A phenylalanine on a loop, surrounded by isoleucines and charged side chains, is the landmark of this site on a sulfurtransferase from Oceanospirillaceae. The binder is a helical miniprotein of 86 residues. Every structure and outcome here is predicted, and none rests on a binding measurement.

Target: MKKMIAWFCLLYSCPQALTAQEQQAIHSETTPWPSSLENESELYTMEGYRLFRYRSPTPKQHDQAITVSTQQLVTLLKQLPAPILLDVQPLIWKSGFFIEKEPRLHIPSSYWLPNVGQGELEEAWADYFLQYLQDLTQGRQDYPIVIYCTADCWMSWNAVKRAAQWGYSHLYWYRDGSDGWQEADLETAEGKPEKFTP

Starting binder: MDPAFAGLSEDQLRELMRTASIIFLAHKDAGAGDLSFEENYAGMTEKQPEIIGGAPDPEALVRAVYNLAKSILDEVEEEGELERLQ

Backbone model:
């Protein structure tokens, strides 16, 4: 007990003199920012779609899909039927073109559908997503589908939720995305966005 | 649509515009200033030799792509579109 008390005093470095600066630093590290409560509720639609800050930590699971690790995905891709792979990494669309900063490396045989994971999804983007879902599954809503983007990417989380809302029932969420795939040193291919006709 | 594109399929034009945007943005990220037409022409012909080499007027095609890509990327920067998707 006495030895532990002395250890506590050393850790705090001065029972007599936690300075105002040290106390302020301790408190400021734990103080929540008041404005974040309103901003946090504004990050989602009433239906729970993420609206902003798509590049930020995501939940570890999805209620409407099976969340898979990289190794589980490798195993899944060997099954019959092989799942459809949807890459939903966002990309700037302007004046009839997708704008790429650099070539995107992603999982081979993926269909890249940019921007379909926006929380408020304009009709043109919703039609784009739905048309590819219908075409790739041949209208079967129980066909296995994997949806991903990068790590820390809400676009794939939203896209899973949207597909589930449309009745797709066999969904996998690959949370670690292209970052996890590359970190595992697995084969990649250069992505090409699927044609978008708004 | 610029007449210089008139012999291209939609896929060919998309590939040229994709290639140009990659070259423009890599050049900007390197801090090299504005990409010149000559620098773009060299990069485009290296990366897309079949589409450009098969054109009736390769320089006119690459110039049309350069002007269009530059115009689009200037608007994208002014509008802050990148922040909206992040």
């Amino acid at each position: 007990m006495k030895k532990m008390i002395a250890w506590f005093c050393l850790l705090y470095s001065c029972p007599q003199a936690l300075t105002a600066q040290e106390q302020q630093a301790i408190h400021s590290e734990t103080t929540p920012w008041p404005s974040s409560l309103e901003n946090e509720s504004e990050l989602y639609t009433m239906e729970g779609y993420r609206l902003f800050r798509y590049r930020s930590p995501t939940p570890k699971q999805h209620d409407q899909a099976i969340t898979v690790s990289t190794q589980q995905l490798v195993t899944l891709l060997k099954q019959l039927p092989a799942p459809i792979l949807l890459d939903v990494q966002p990309l700037i669309w302007k004046s009839g073109f997708f704008i790429e900063k650099e070539p995107r490396l992603h999982i081979p045989s993926s269909y890249w559908l940019p921007n379909v994971g926006q929380g408020e999804l304009e009709e043109a983007w919703a039609d784009y997503f739905l048309q590819y879902l219908q075409d790739l599954t041949q209208g079967r809503q129980d066909y296995p589908i994997v949806i991903y983007c990068t790590a820390d990417c809400w676009m794939s989380w939203n896209a899973v939720k949207r597909a589930a809302q449309w009745g797709y029932s066999h969904l996998y969420w690959y949370r670690d995305g292209s970052d996890g795939w590359q970190e595992a040193d697995l084969e990649t291919a250069e992505g090409k966005p699927e044609k978008f006709t708004p | 649509m610029d007449p210089a594109f008139a012999g291209l399929s939609e896929d060919q034009l998309r590939e040229l515009m994709r290639t140009a945007s990659i070259i423009f943005l890599a050049h900007k990220d390197a801090g090299a200033g504005d990409l010149s037409f000559e620098e773009n022409y060299a990069g485009m012909t290296e990366k897309q030799p079949e589409i450009i080499g098969g054109a009736p007027d390769p320089e006119a095609l690459v110039r049309a792509v350069y002007n269009l890509a530059k115009s689009i990327l200037d608007e994208v920067e002014e509008e802050g579109e990148l922040e909206r998707l992040q």

That phenylalanine is the target's F97, and the binder's L13, M17 and L68 lie against it. Binder helix 1 runs along target residues F97 to P103 and also meets E190 to K195. Helices 4 and 5 cover the stretch from P90 to I99. Each trial is compared with the parent, the best design up to that point.

## Trial 1: E10K

E10K, in helix 1, has a large negative predicted effect. The binder's E10 forms a salt bridge with target K195, and the variant cannot be placed on the target with confidence. Repulsion between the two lysines is a plausible cause.

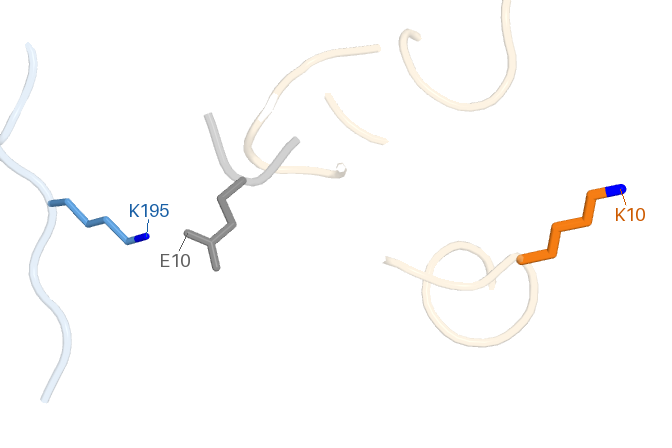
E10K laid onto the parent's pose near K195, with the old side chain gray, the new one orange and target residues blue. Dashes in these pictures mark polar contacts in a single prediction; a bond that most other predictions lack is treated as absent in the text.

## Trial 2: L25F

The predicted effect of L25F, further along helix 1, is positive. Leucine packs against target K101, while phenylalanine reaches both K101 and I99, so the added nonpolar contact may explain the gain. Elsewhere, the binder's R14 trades one like-charged target neighbour, K192, for another, K195. This variant becomes the parent.

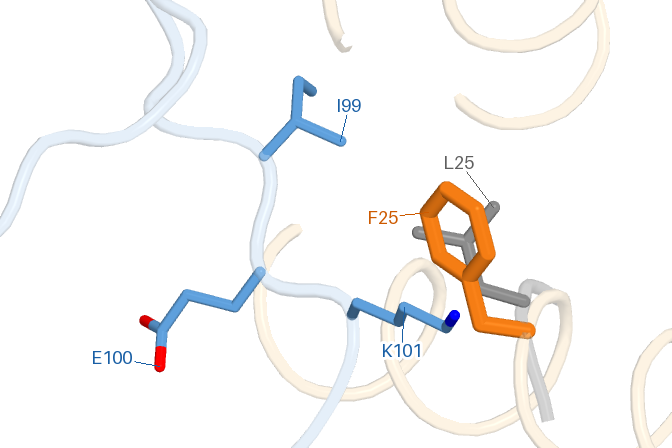
L25F beside target I99, E100 and K101.

## Trial 3: S21F

With S21F, the predicted effect is strongly negative. The binder's S21, in helix 1, hydrogen-bonds to the backbone of target E100, which a phenylalanine side chain cannot do. The variant has no reliable pose, so its contacts offer no explanation.

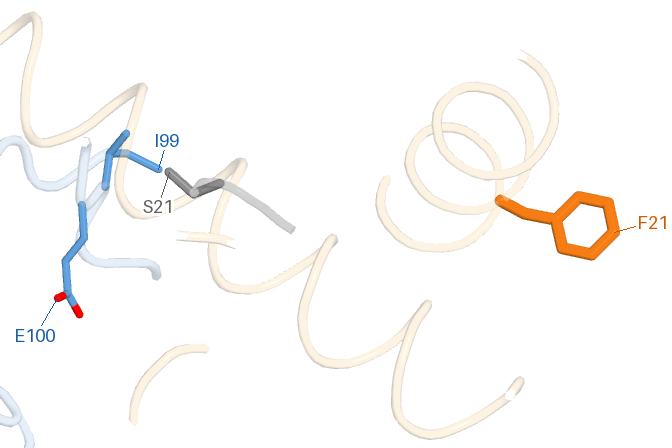
S21F laid onto the parent's pose near target I99 and E100.

## Trial 4: D29E

D29E, also in helix 1, is predicted to be neutral. In this parent the aspartate only grazes target K101, and the longer glutamate does no more. A salt bridge from binder E75 to target K94 disappears without evident cost. The parent stays.

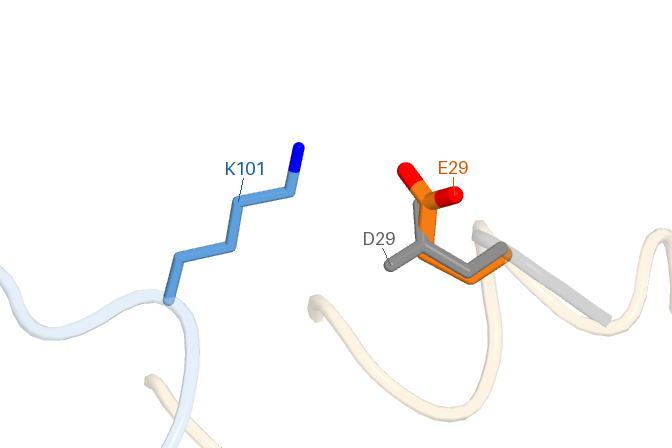
D29E near target K101.

## Trial 5: F25L and D29E

Together, F25L and D29E have a negative predicted effect. Leucine keeps target K101 but gives up I99, and E29 finds no lasting partner. The binder also loses the hydrogen bond from S21 to E100, along with packing of I22 on E102 and L85 on L91. Since D29E alone is neutral, undoing L25F is the likelier cause.

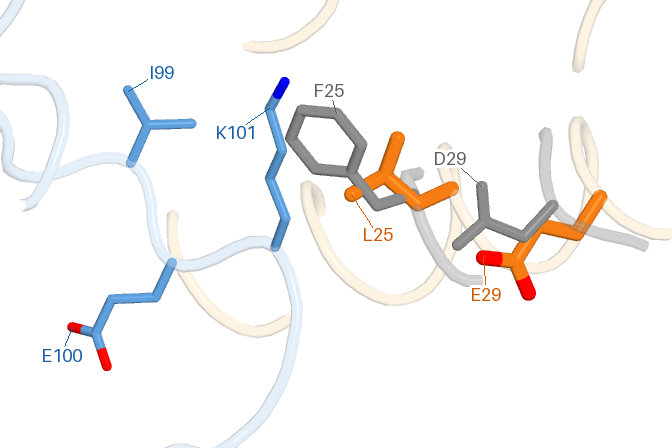
F25L and D29E with target I99, E100 and K101.

## Trial 6: F25Q

F25Q leaves the prediction essentially unchanged. Like leucine, glutamine touches target K101 but not I99, and the binder again loses the S21 hydrogen bond. Contact with I99 therefore cannot be the whole story at position 25. Perhaps a polar amide suits the lysine's surroundings, but the contacts do not show why glutamine fares better than leucine. The parent keeps F25.

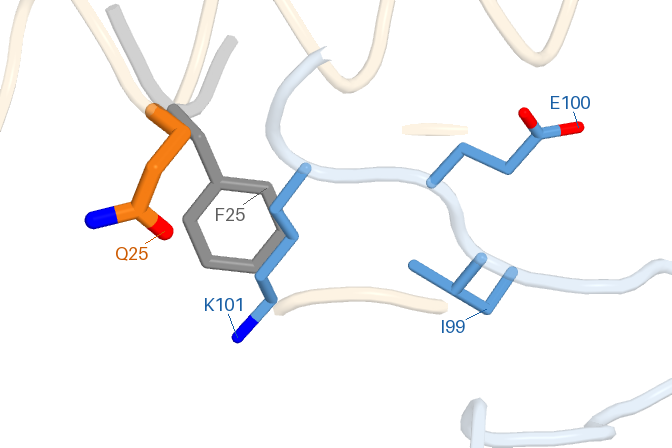
F25Q beside target I99, E100 and K101.

## Trial 7: I72W and Q86Y

The predicted effect of I72W with Q86Y is large and negative. In helix 4, W72 touches the same target residues as isoleucine: K94, S95, F97 and I99. However, binder L68 comes away from F97 and V76 from K94, while R14 gains contact with F97. The bulky indole may be propping the helix away from the loop.

At the binder's C terminus, Y86 packs on target R55 and keeps the backbone hydrogen bond to it, but loses the one to Y54. Either substitution could be responsible.

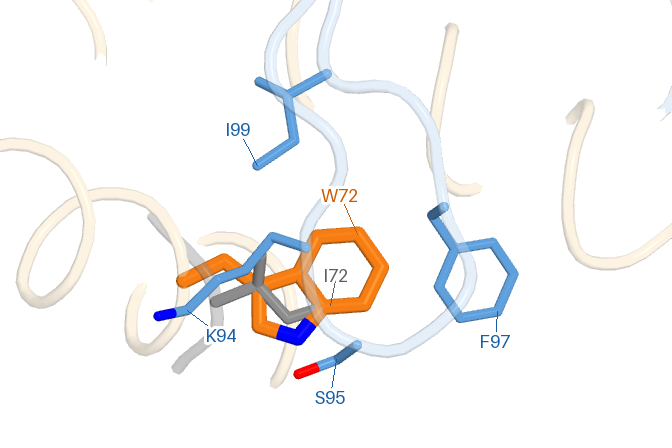
I72W among target K94, S95, F97 and I99.

## Trial 8: M17W

For M17W, the predicted effect is sharply negative. The binder's flexible methionine in helix 1 rests on target F97, and with tryptophan no dependable binding arrangement emerges. A large, rigid ring may not fit the space beside F97.

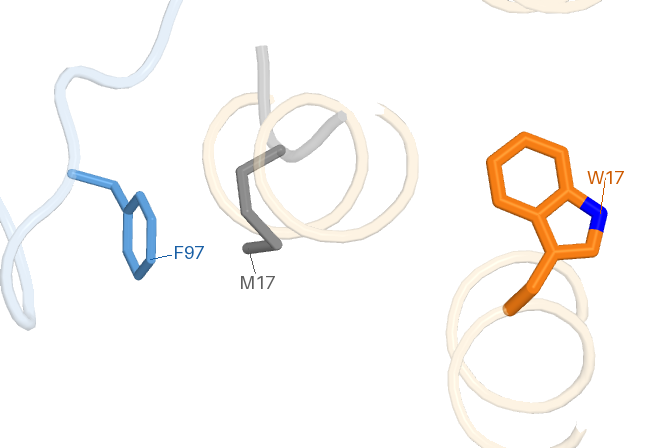
M17W laid onto the parent's pose beside target F97.

## Trial 9: S21F and D29E

Combining S21F and D29E gives a positive predicted effect. Position 21 exchanges its hydrogen bond to the E100 backbone for packing on target F97 and I99, while E29 makes no stable contact. Binder I72 lets go of I99, and R18 comes near the like-charged target K192.

Covering the loop's hydrophobic side chains with a ring is a reasonable source of the gain. Yet on the same parent, S21F alone is strongly negative and D29E alone is neutral. The benefit belongs to the pair, and the contacts do not explain why. Both substitutions are carried forward.

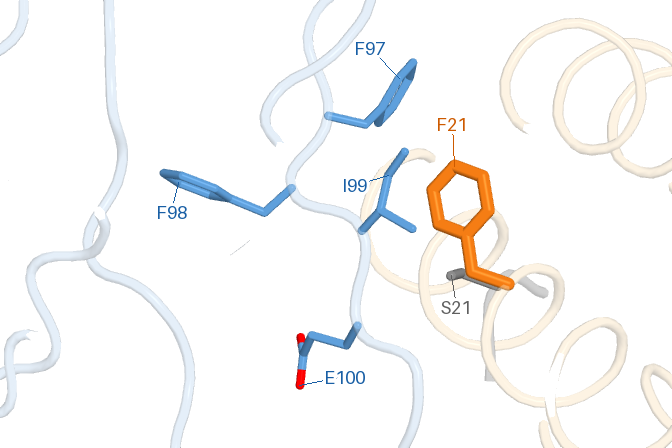
S21F with target F97, F98, I99 and E100.

## Trial 10: E81P

E81P, in helix 5, has a neutral predicted effect. The glutamate only brushes target I92, and proline has no consistent contact. Proline usually strains a helix, but this peripheral position appears to tolerate it. The substitution is not kept.

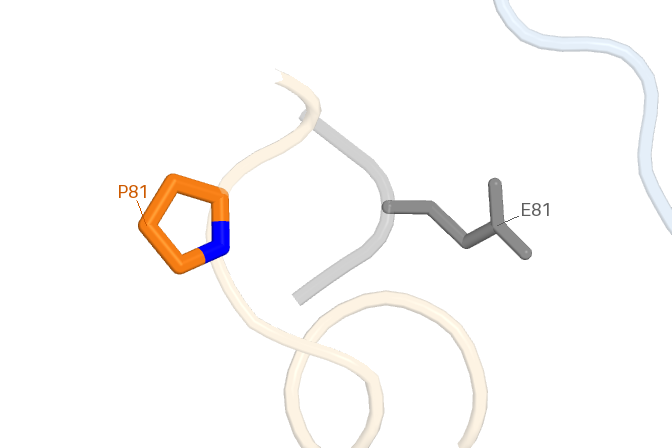
E81P with the parent laid onto the new pose and no target residue near enough to draw.

## Trial 11: I22H

The prediction for I22H, in helix 1, is about level with the parent. Histidine keeps the packing on target E102 and P103 and adds E100. Binder F25 also reaches E100, and R18 gains a hydrogen bond to the backbone of target G191. These additions bring no clear advantage, and I22 stays.

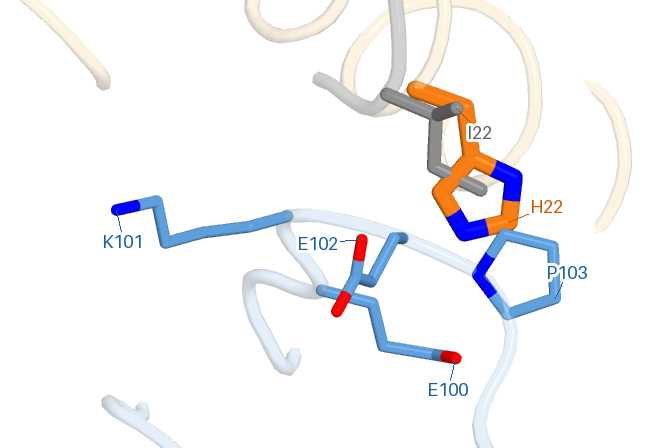
I22H alongside target E100 to P103.

## Trial 12: E10A and L85F

Paired, E10A and L85F are neutral in predicted effect. Alanine gives up the salt bridge to target K195. In helix 5, F85 keeps P90 and L91 and extends to Y54, N115, Q118 and M155, but both it and binder L82 lose I92.

A gain and a loss may cancel, or neither substitution may matter much. The result hints that E10K suffers more from its positive charge than from the missing salt bridge. The parent is unchanged.

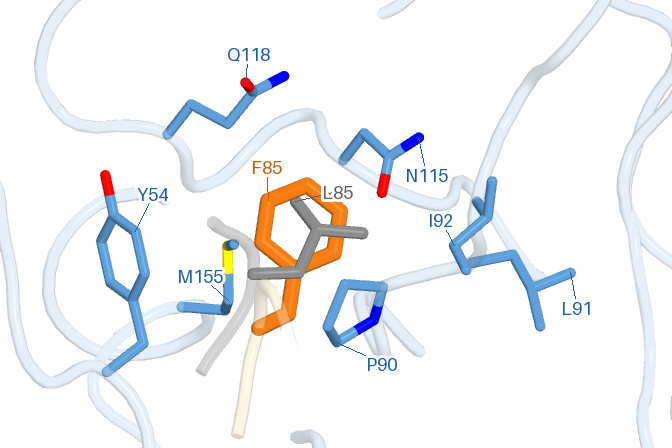
L85F among target Y54, P90, L91, I92, N115, Q118 and M155.

## Trial 13: F21R

F21R produces a large negative predicted effect. The parent's ring lies on target F97 and I99, whereas the arginine variant has no trustworthy placement. A charged group is probably a poor match for this nonpolar patch.

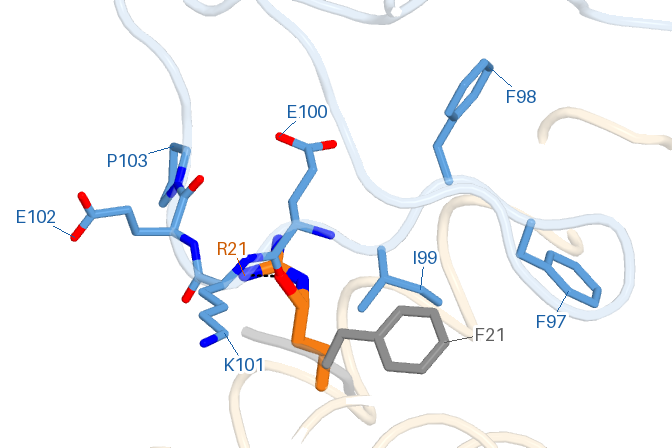
F21R near target residues F97 to P103.

## Trial 14: F21L

The predicted effect of F21L is strongly negative, and the binder's position is again uncertain. Leucine is hydrophobic, but it is smaller than phenylalanine and has no flat face. Covering target F97 and I99 seems to depend on shape as well as nonpolar character.

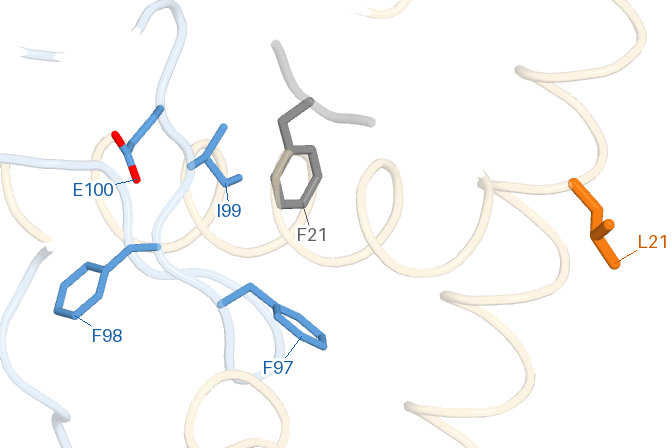
F21L laid onto the parent's pose near target F97 to E100.

## Trial 15: F21Y and F25A

F21Y with F25A has a markedly negative predicted effect. Tyrosine still packs on target F97 and I99, but A25 retains only K101. Binder L73 also loses I99, I22 loses E102, and R18 moves away from K192. Thinner coverage of I99 may contribute, though this trial cannot separate the two substitutions.

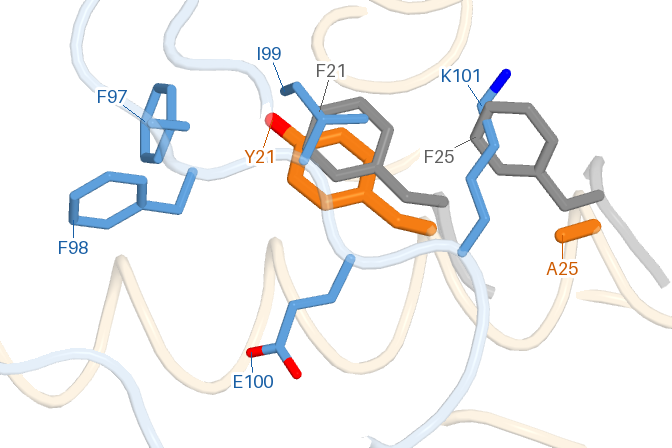
F21Y and F25A with target F97 to K101.

## Trial 16: E15M and F21Y

For E15M with F21Y, the predicted effect is large and negative. Methionine in helix 1 gives up the salt bridge from E15 to target K192 and finds no regular partner. Y21 keeps F97 and I99, but once more binder L73 loses I99 and R18 leaves K192.

Both tyrosine variants share these shifts, which suggests that the extra hydroxyl disturbs the fit. F21Y is never tested alone, however, and the lost salt bridge may also count.

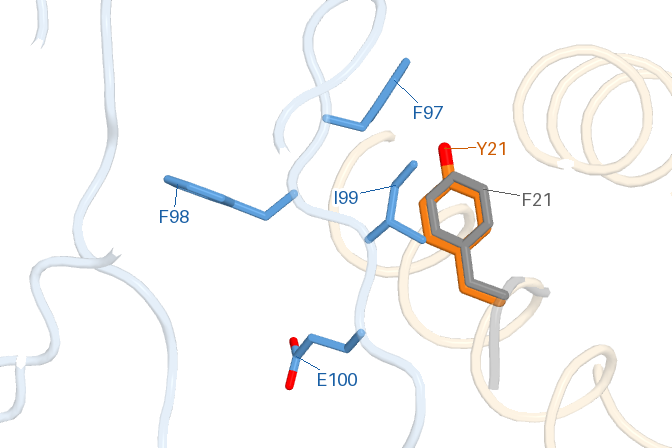
F21Y with target F97, F98, I99 and E100.

## The final design

The best design is that of trial 9, carrying S21F, L25F and D29E. It is predicted to be far better than the starting binder, and its interface is modelled with confidence.

Final binder: MDPAFAGLSEDQLRELMRTAFIIFFAHKEAGAGDLSFEENYAGMTEKQPEIIGGAPDPEALVRAVYNLAKSILDEVEEEGELERLQ

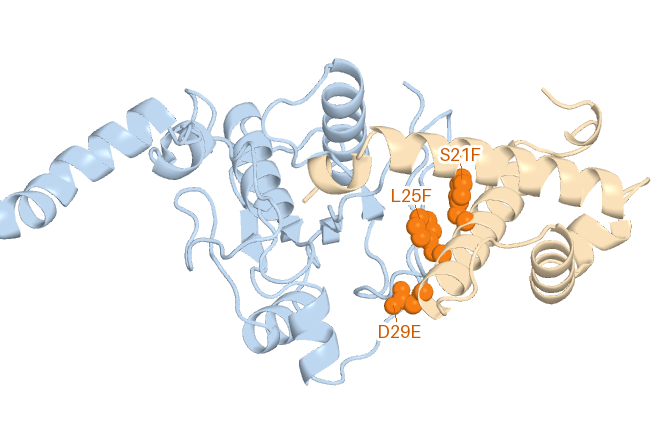
The final complex, with the target pale blue, the binder pale orange and side chains that differ from the start as orange spheres.

## What the target wants

The predictions favor close nonpolar packing around target F97 and I99, supplied by binder L13, M17, F21, F25, L68, I72 and L73. Position 21 does best with phenylalanine, but only alongside E29. Arginine and leucine fare badly there, as do both variants containing tyrosine. Position 25 prefers phenylalanine to leucine and, in the S21 background, tolerates glutamine. Tryptophan is best avoided at 17 and is suspect at 72.

Around this core, the model pairs binder E10, E15 and E79 with target K195, K192 and K94, and binder R18 with E100 and E190. Most of these pairs are untested individually, but lysine at position 10 is strongly disfavored. Binder V76, L82 and L85 give nonpolar cover to target I92, and the backbone of Q86 bonds to Y54 and R55.

Positions 22 and 81 accept the substitutions tried, as does 85 when paired with E10A. Extra contacts at these edges do not by themselves improve predicted binding.